# Designing a minibinder for Cse2/CasB

The target is the bacterial type I-E CRISPR-associated protein Cse2/CasB.

Target sequence: MSQTAEYIKRLSALQEGERSRLRRLAGRPLDATLQGFDLFTGLWWPLRAKSPATPRREPSWLVAKLFGAFRVPHIRPDSGAGPSLPEVLGRCEPRDEDDRKRFRTRFDALLCSSLSSVEPHLRWALGEVAKAVAGHVPQARDVTGIDWVQLLDDLSIWDRGEEHRRGRDVRDIWAETYLNATKLLERRA

Starting binder: QDEKEDELEKQIMKFRKLFIRFLERVEEMEEDGEDVSEEELEEMIKILDKFFKIFRKLAKELQ

Modelled complex:
């Protein structure tokens, strides 16, 4: 099990009171409250201190806040990766032309964000997914959650781009994944 | 004493900010990678862990 998966497992085990504390910290830095600091460092620091493979502080704190704020279950089958956020988000795209345009504009804004500025855009995205999980998105009734391990791994390399020729920019992968999901939705219509 | 407890709480809050600043420095050096070996980074993390454990113990004794 990867260090990312171990961290998400710890987040998944949080009680409702702990999730509520994280929800109240939307948009806030780790040093904003003692309660947030104690909760996060209790989950994350033991992993980080023992292994350099542990996701770094900024993406891990961001994901903790998002996981606490949104009723979006973690899905990762034993066989491999679960549904990614851009894949699920593409399935949530509205069919109305004006709504679709606004939805795509918000997704573009997400892709144009740096790690330090992405939180409001991820909150929009996870809010849309939460609506689908709750059954409020007719075209996406089969949505039950996302792979949070994949999300944290993606955010851990969000600012890297293609500079080092080691792989593709994760934001380009998100764009392709989203568009492919919208094409599958159109075929079902 | 209430005044002593208030002052310790302020120091705990200040430690929280210092811990984050030190960790940010370690993470920046880790990404730059040019002048710092993996062994040096591991030693910095060990030092930070010792400070963290000491401070958590003190905070618990006075809460």
């Amino acid at each position: 099990m990867s260090q990312t998966a171990e961290y998400i497992k710890r987040l998944s085990a949080l009680q409702e009171g702990e999730r509520s504390r994280l929800r109240r910290l939307a948009g806030r830095p780790l040093d904003a409250t003692l309660q947030g600091f104690d909760l996060f460092t209790g989950l994350w620091w033991p992993l980080r201190a023992k292994s350099p493979a542990t996701p770094r502080r900024e993406p891990s704190w961001l994901v903790a806040k998002l996981f606490g704020a949104f009723r979006v279950p973690h899905i990762r089958p034993d066989s491999g990766a679960g549904p990614s956020l851009p894949e699920v988000l593409g399935r949530c795209e509205p069919r109305d032309e004006d709504d679709r345009k606004r939805f795509r504009t918000r997704f573009d804004a997400l892709l144009c964000s740096s790690l330090s500025s992405v939180e409001p855009h991820l909150r929009w995205a996870l809010g849309e997914v939460a609506k689908a999980v709750a059954g409020h998105v007719p075209q996406a009734r089969d949505v039950t959650g996302i792979d949070w391990v994949q999300l944290l791994d993606d955010l851990s390399i969000w600012d890297r781009g293609e500079e080092h020729r080691r792989g593709r920019d994760v934001r380009d992968i998100w764009a392709e994944t989203y568009l492919n999901a919208t094409k599958l939705l159109e075929r079902r219509a | 004493q209430d005044e002593k407890e208030d002052e310790l709480e302020k120091q705990i809050m200040k430690f929280r900010k210092l811990f984050i600043r030190f960790l940010e420095r370690v993470e920046e050096m880790e990404e730059d990678g040019e002048d710092v070996s993996e062994e040096e980074l591991e030693e910095m993390i060990k030092i930070l862990d010792k400070f963290f454990k000491i401070f958590r113990k003190l905070a618990k004794e006075l809460q």

All structures and binding effects described here are predictions, not measurements.

## Around the target's Asp31 and Phe37

Problem: What happens on mutating the binder's isoleucine 20 to tyrosine and isoleucine 45 to leucine?

Solution: The design is predicted to bind far worse than the start. On helix 1, Tyr20 trades contact with target Asp31 for Arg57. On helix 2, Leu45 keeps target Trp45 but loses Ala49. The tyrosine ring may be too bulky, though neither mutation is tested alone.

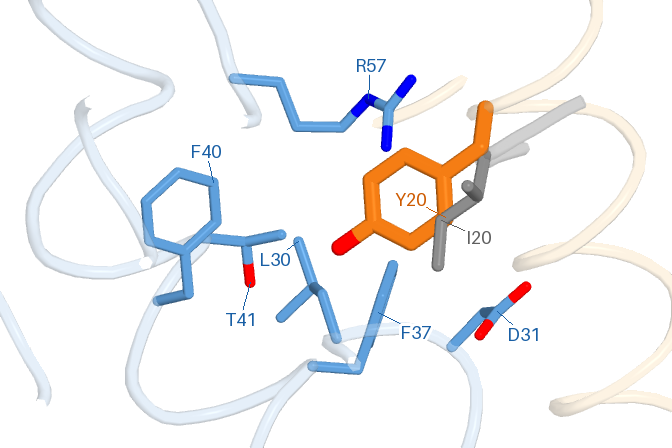
Isoleucine 20 (gray) to tyrosine (orange), with target residues including Leu30, Asp31, Phe37 and Arg57 in blue. Here and below, any dashes link polar atoms that lie close in one sampled model; only those that persist from model to model count as bonds in the text.

Problem: What about arginine 16 to methionine, lysine 17 to arginine and aspartate 49 to arginine?

Solution: This ranks worse than the start. Arg17 gains a salt bridge to target Asp31, but Met16 loses a hydrogen bond to that residue's backbone and contact with target Leu34. Arg49 hydrogen-bonds to the target's Ala49 backbone instead of Trp45, possibly a poor exchange.

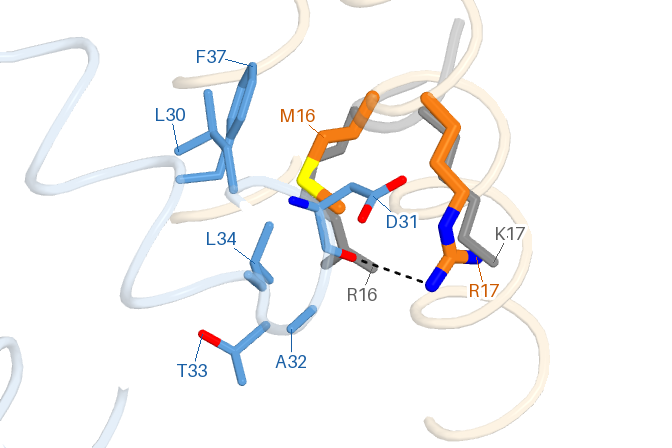
Arginine 16 to methionine and lysine 17 to arginine, near target Asp31, Leu34 and Phe37.

## The target's Trp45 and nearby arginines

Problem: How does the binder respond to changing leucine 23 to asparagine and glutamate 24 to histidine?

Solution: It scores far below the start and cannot be placed reliably. Leu23 originally lies against target Trp44, Trp45 and Arg57, while Glu24 pairs with that arginine. Removing both hydrophobic surface and negative charge probably undermines this patch.

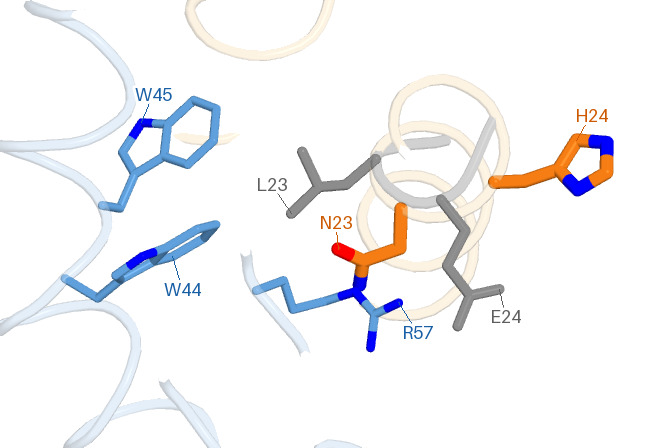
Leucine 23 to asparagine and glutamate 24 to histidine, overlaid on the earlier pose beside target Trp44, Trp45 and Arg57.

Problem: What follows from arginine 16 to phenylalanine with glutamate 27 to tyrosine?

Solution: Predicted binding is much weaker than at the start, and the pose is uncertain. Phenylalanine cannot reproduce Arg16's hydrogen bond to target Asp31, nor tyrosine Glu27's salt bridge to target Arg57. Either loss could contribute.

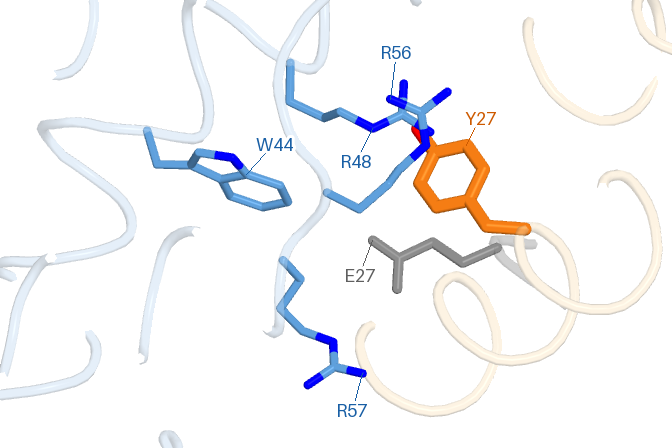
Glutamate 27 to tyrosine, overlaid on the earlier pose near target Arg56 and Arg57.

Problem: What if leucine 23, leucine 48 and aspartate 49 all change to phenylalanine?

Solution: The design ranks far worse than the start, with no dependable binding geometry. All three original side chains touch target Trp45, so the rings may crowd it while removing Asp49's hydrogen bond.

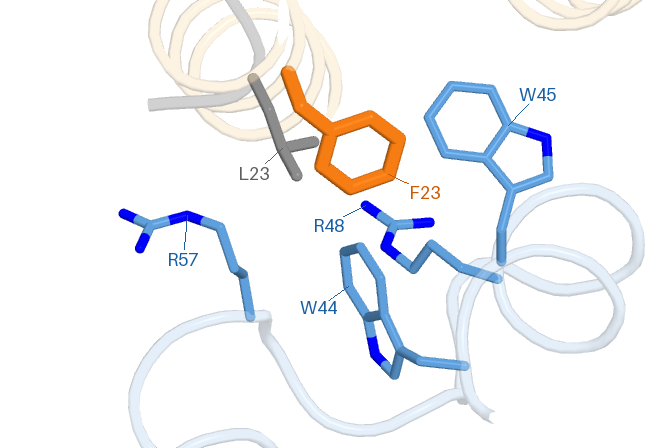
Leucine 23 to phenylalanine, with target Trp44, Trp45, Arg48 and Arg57.

Problem: How do leucine 23 to tryptophan and aspartate 49 to glutamate fare?

Solution: They score far below the start, leaving the new contacts unresolved. Tryptophan may not fit leucine's space beside target Trp44, and the longer glutamate may misplace the acid that bonds to target Trp45.

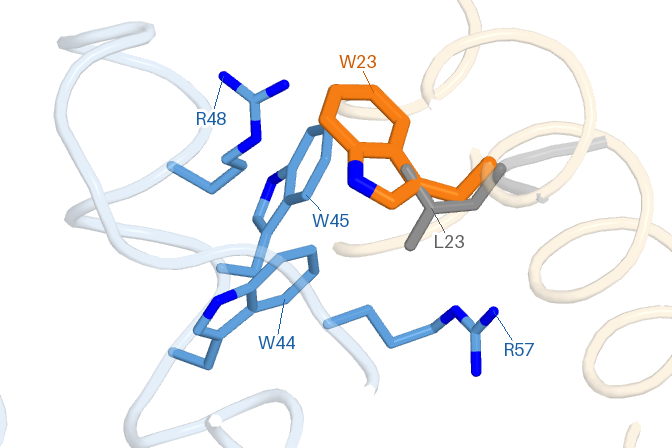
Leucine 23 to tryptophan, with target Trp44, Trp45, Arg48 and Arg57.

Problem: What comes of glutamate 27 to lysine, glutamate 30 to aspartate and phenylalanine 52 to tryptophan?

Solution: Together they are predicted to weaken binding greatly, and no trustworthy pose emerges. The original glutamates pair with target Arg48, Arg56 and Arg57, which would plausibly repel lysine. A larger ring against target Phe37, Thr41 and Trp45 might also interfere.

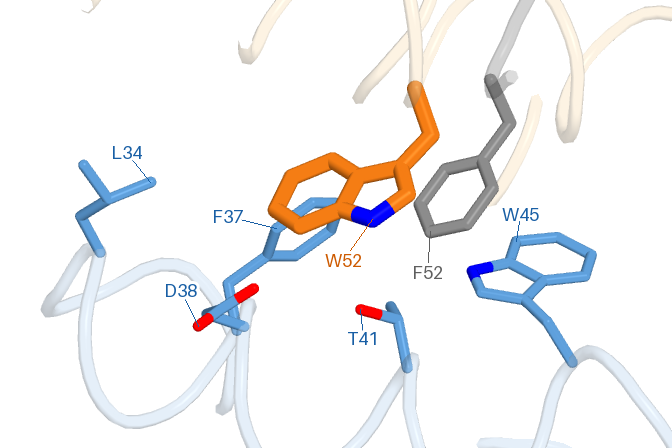
Phenylalanine 52 to tryptophan, near target Phe37, Thr41 and Trp45.

Problem: What about isoleucine 12 to alanine, isoleucine 45 to methionine and leucine 48 to isoleucine?

Solution: This ranks far worse, so the start remains the current lead. Ala12 loses a glancing contact with target Leu34, while Met45 and Ile48 keep their partners, including target Trp45. These modest changes do not explain the drop.

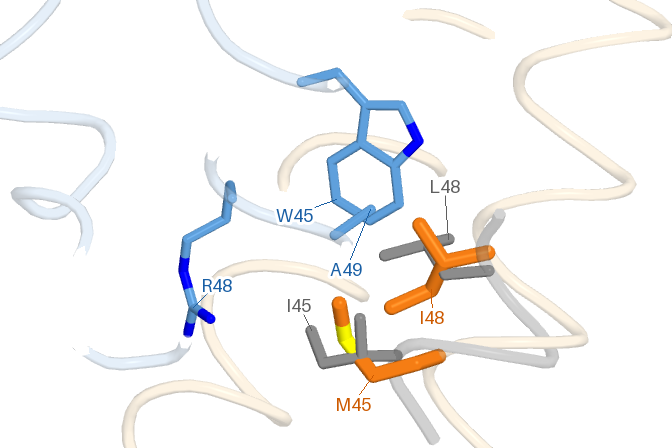
Isoleucine 45 to methionine and leucine 48 to isoleucine, beside target Trp45, Arg48 and Ala49.

## From the target's Leu34 to Arg57

Problem: What is the effect of methionine 13 to tyrosine with arginine 16 to methionine?

Solution: The design is predicted to bind better and becomes the current lead. Met13 has no lasting contact, whereas Tyr13 rests against target Thr33 and Leu34 and hydrogen-bonds to the latter's backbone. Met16 gives up arginine's hydrogen bond but still touches target Asp31, Leu34 and Phe37. Binder Phe55 also reaches Leu34, so fuller burial of that leucine may explain the gain.

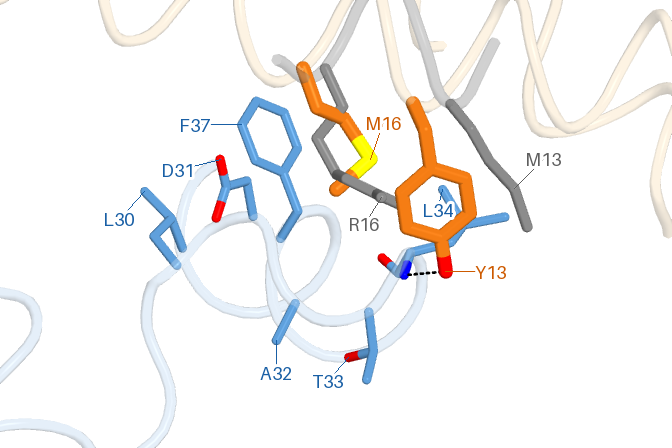
Methionine 13 to tyrosine and arginine 16 to methionine, near target Asp31, Thr33, Leu34 and Phe37.

Problem: How does this lead respond to isoleucine 20 to valine and aspartate 49 to serine?

Solution: The design scores below it. The smaller Val20 keeps target Leu30 and Arg57 but loses Asp31 and Phe37. Ser49 preserves the hydrogen bond to target Trp45, making lost packing a plausible cause.

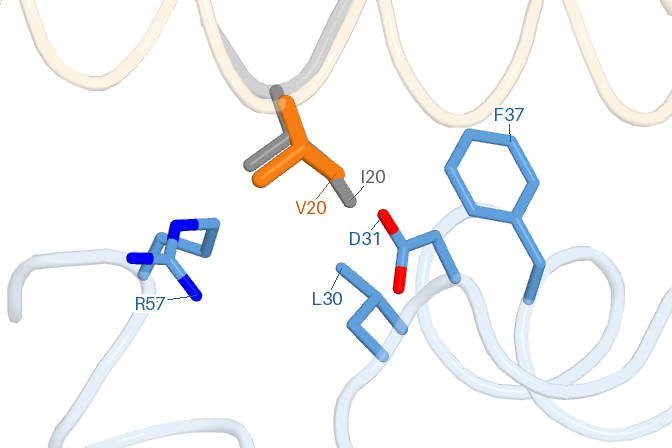
Isoleucine 20 to valine, with target Leu30, Asp31, Phe37 and Arg57.

Problem: What happens with glutamate 27 to tyrosine and leucine 48 to isoleucine?

Solution: The pair is predicted to bind far worse than the current lead. Position 27 leaves target Arg56 and Arg57 for Trp45 and Arg48. Ile48 still touches target Trp45, but binder Phe19 loses both that ring and Phe37, suggesting a disturbed hydrophobic core.

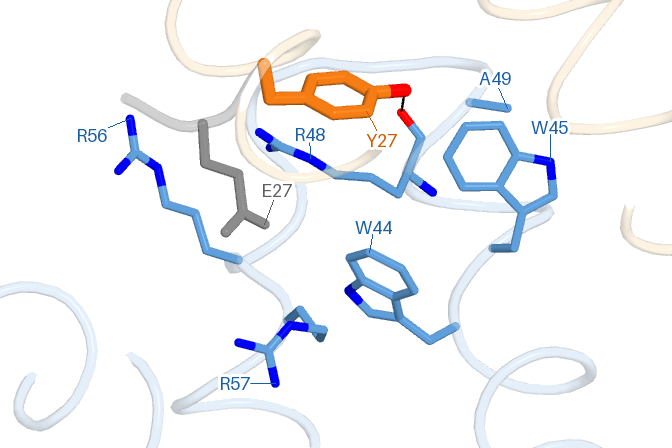
Glutamate 27 to tyrosine, among target Trp45, Arg48, Arg56 and Arg57.

Problem: What about isoleucine 20 to leucine, glutamate 24 to aspartate and phenylalanine 52 to arginine?

Solution: This ranks better, and all three mutations carry forward. Leu20 keeps target Asp31 and Phe37 while releasing Leu30 and Arg57, and Asp24 retains the salt bridge to Arg57. Arg52 lies against target Thr41 and Trp45, as phenylalanine does. Binder Phe19 gains target Thr41 and Phe55 gains Asp38, but the contacts single out no cause.

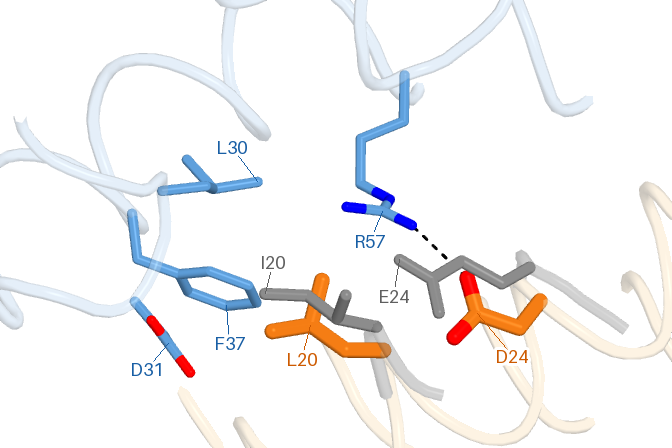
Isoleucine 20 to leucine and glutamate 24 to aspartate, with target Leu30, Asp31, Phe37 and Arg57.

## The edges of the interface

Problem: What results from tyrosine 13 to arginine, glutamate 30 to aspartate and aspartate 49 to arginine?

Solution: The design scores far below the current lead. Asp30 keeps the salt bridge to target Arg48, but neither new arginine holds a contact. Losing Tyr13's packing against target Leu34 and Asp49's bond to target Trp45 may account for this.

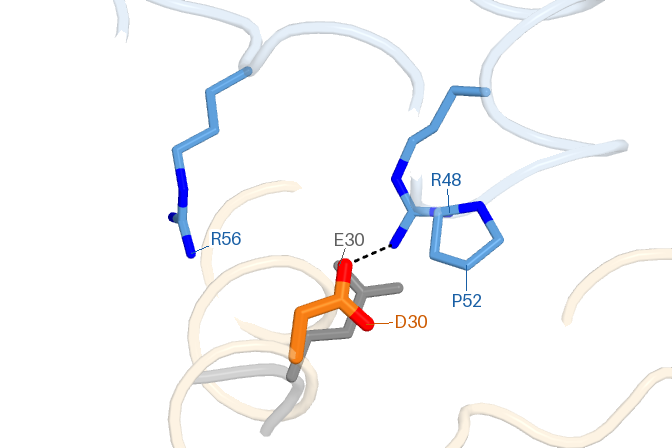
Glutamate 30 to aspartate, near target Arg48, Pro52 and Arg56.

Problem: How does the binder fare on changing its arginine 56 to asparagine and leucine 62 to valine?

Solution: These helix 2 mutations are predicted to weaken binding and are not kept. Neutral Asn56 loses a salt bridge to target Asp38, probably a greater cost than Val62 losing a faint touch on target Leu34.

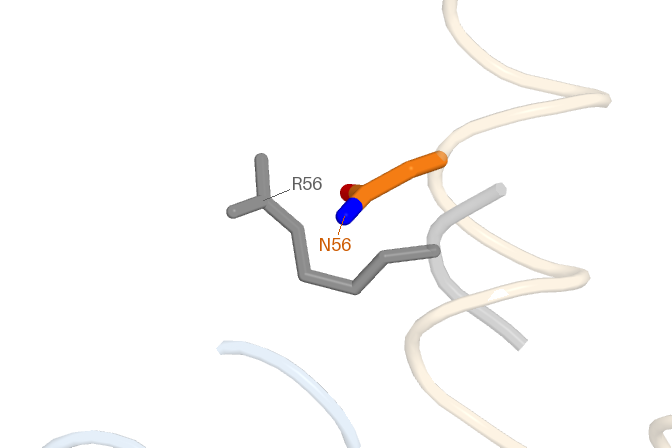
Binder arginine 56 to asparagine, with the old binder overlaid on the new pose.

Problem: What if the binder changes isoleucine 12 to alanine and glutamate 31 to aspartate?

Solution: It scores above the current lead and replaces it. Ala12 still touches target Leu34, and binder Asp31 keeps the salt bridge to target Arg56. Helix 2 contacts shift: Met44 gains target Trp45, Leu48 gains Phe37 and Thr41, and Ile45 disengages. The benefit may therefore be indirect.

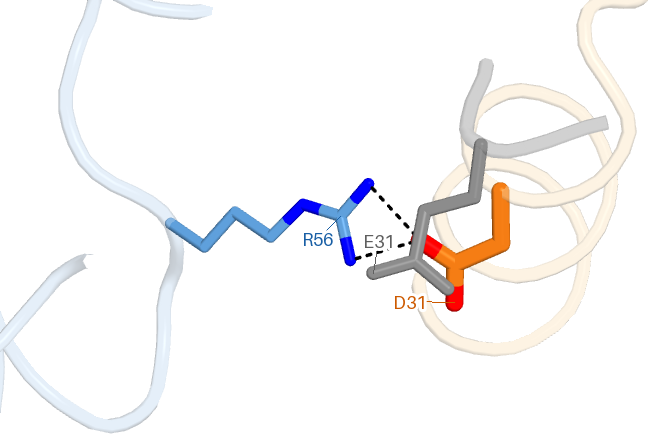
Binder glutamate 31 to aspartate, beside target Arg56.

Problem: What do methionine 44 to leucine and isoleucine 47 to valine do?

Solution: The design ranks about level with the current lead, which stays. Leu44 loses target Trp45, and position 47 has no stable contact either way. Binder Ile45 regains target Trp45 and Ala49, perhaps compensating.

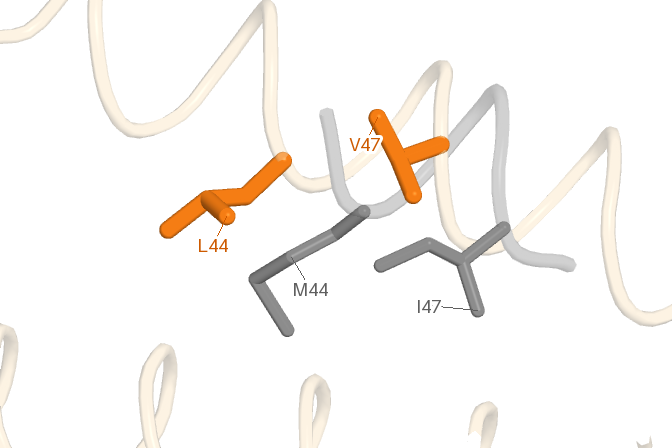
Methionine 44 to leucine and isoleucine 47 to valine, with the old binder overlaid on the new pose.

## The whole interface

The best design is predicted to bind far better than the start. It carries Ala12, Tyr13, Met16, Leu20, Asp24, Asp31 and Arg52.

Final binder: QDEKEDELEKQAYKFMKLFLRFLDRVEEMEDDGEDVSEEELEEMIKILDKFRKIFRKLAKELQ

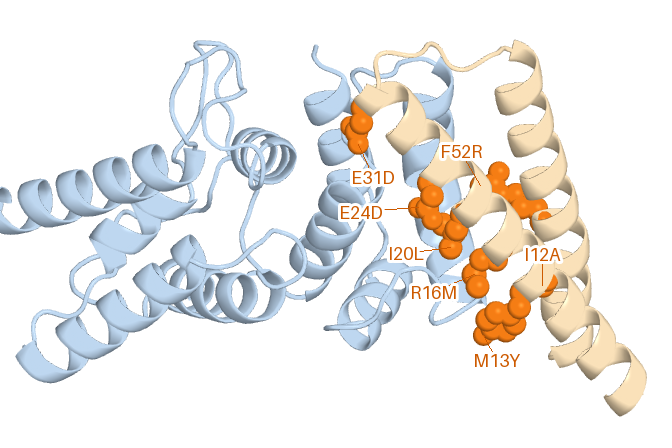
The final complex, with the target pale blue, the binder pale orange and mutated side chains as orange spheres.

Because the mutations come in groups, lessons about single positions are inferences. The predictions favor hydrophobic cover for target Leu34, Phe37, Trp44 and Trp45, supplied by aromatic binder residues at 13, 19, 51 and 55 and by methionine or leucine at 16, 20, 23, 41, 44 and 48.

Around that core, they favor complementary charges. Binder acids at 24, 27, 30 and 31 face target Arg48, Arg56 and Arg57, while binder Lys17 and Arg52 pair with target Asp31 and Asp38, respectively.

They also favor keeping binder Asp49 and Arg56, although neither holds a contact in the final model. Changes to avoid, judging by the lower-ranked designs, include tyrosine or valine at 20, aromatics or asparagine at 23, tyrosine or lysine at 27, and isoleucine or phenylalanine at 48.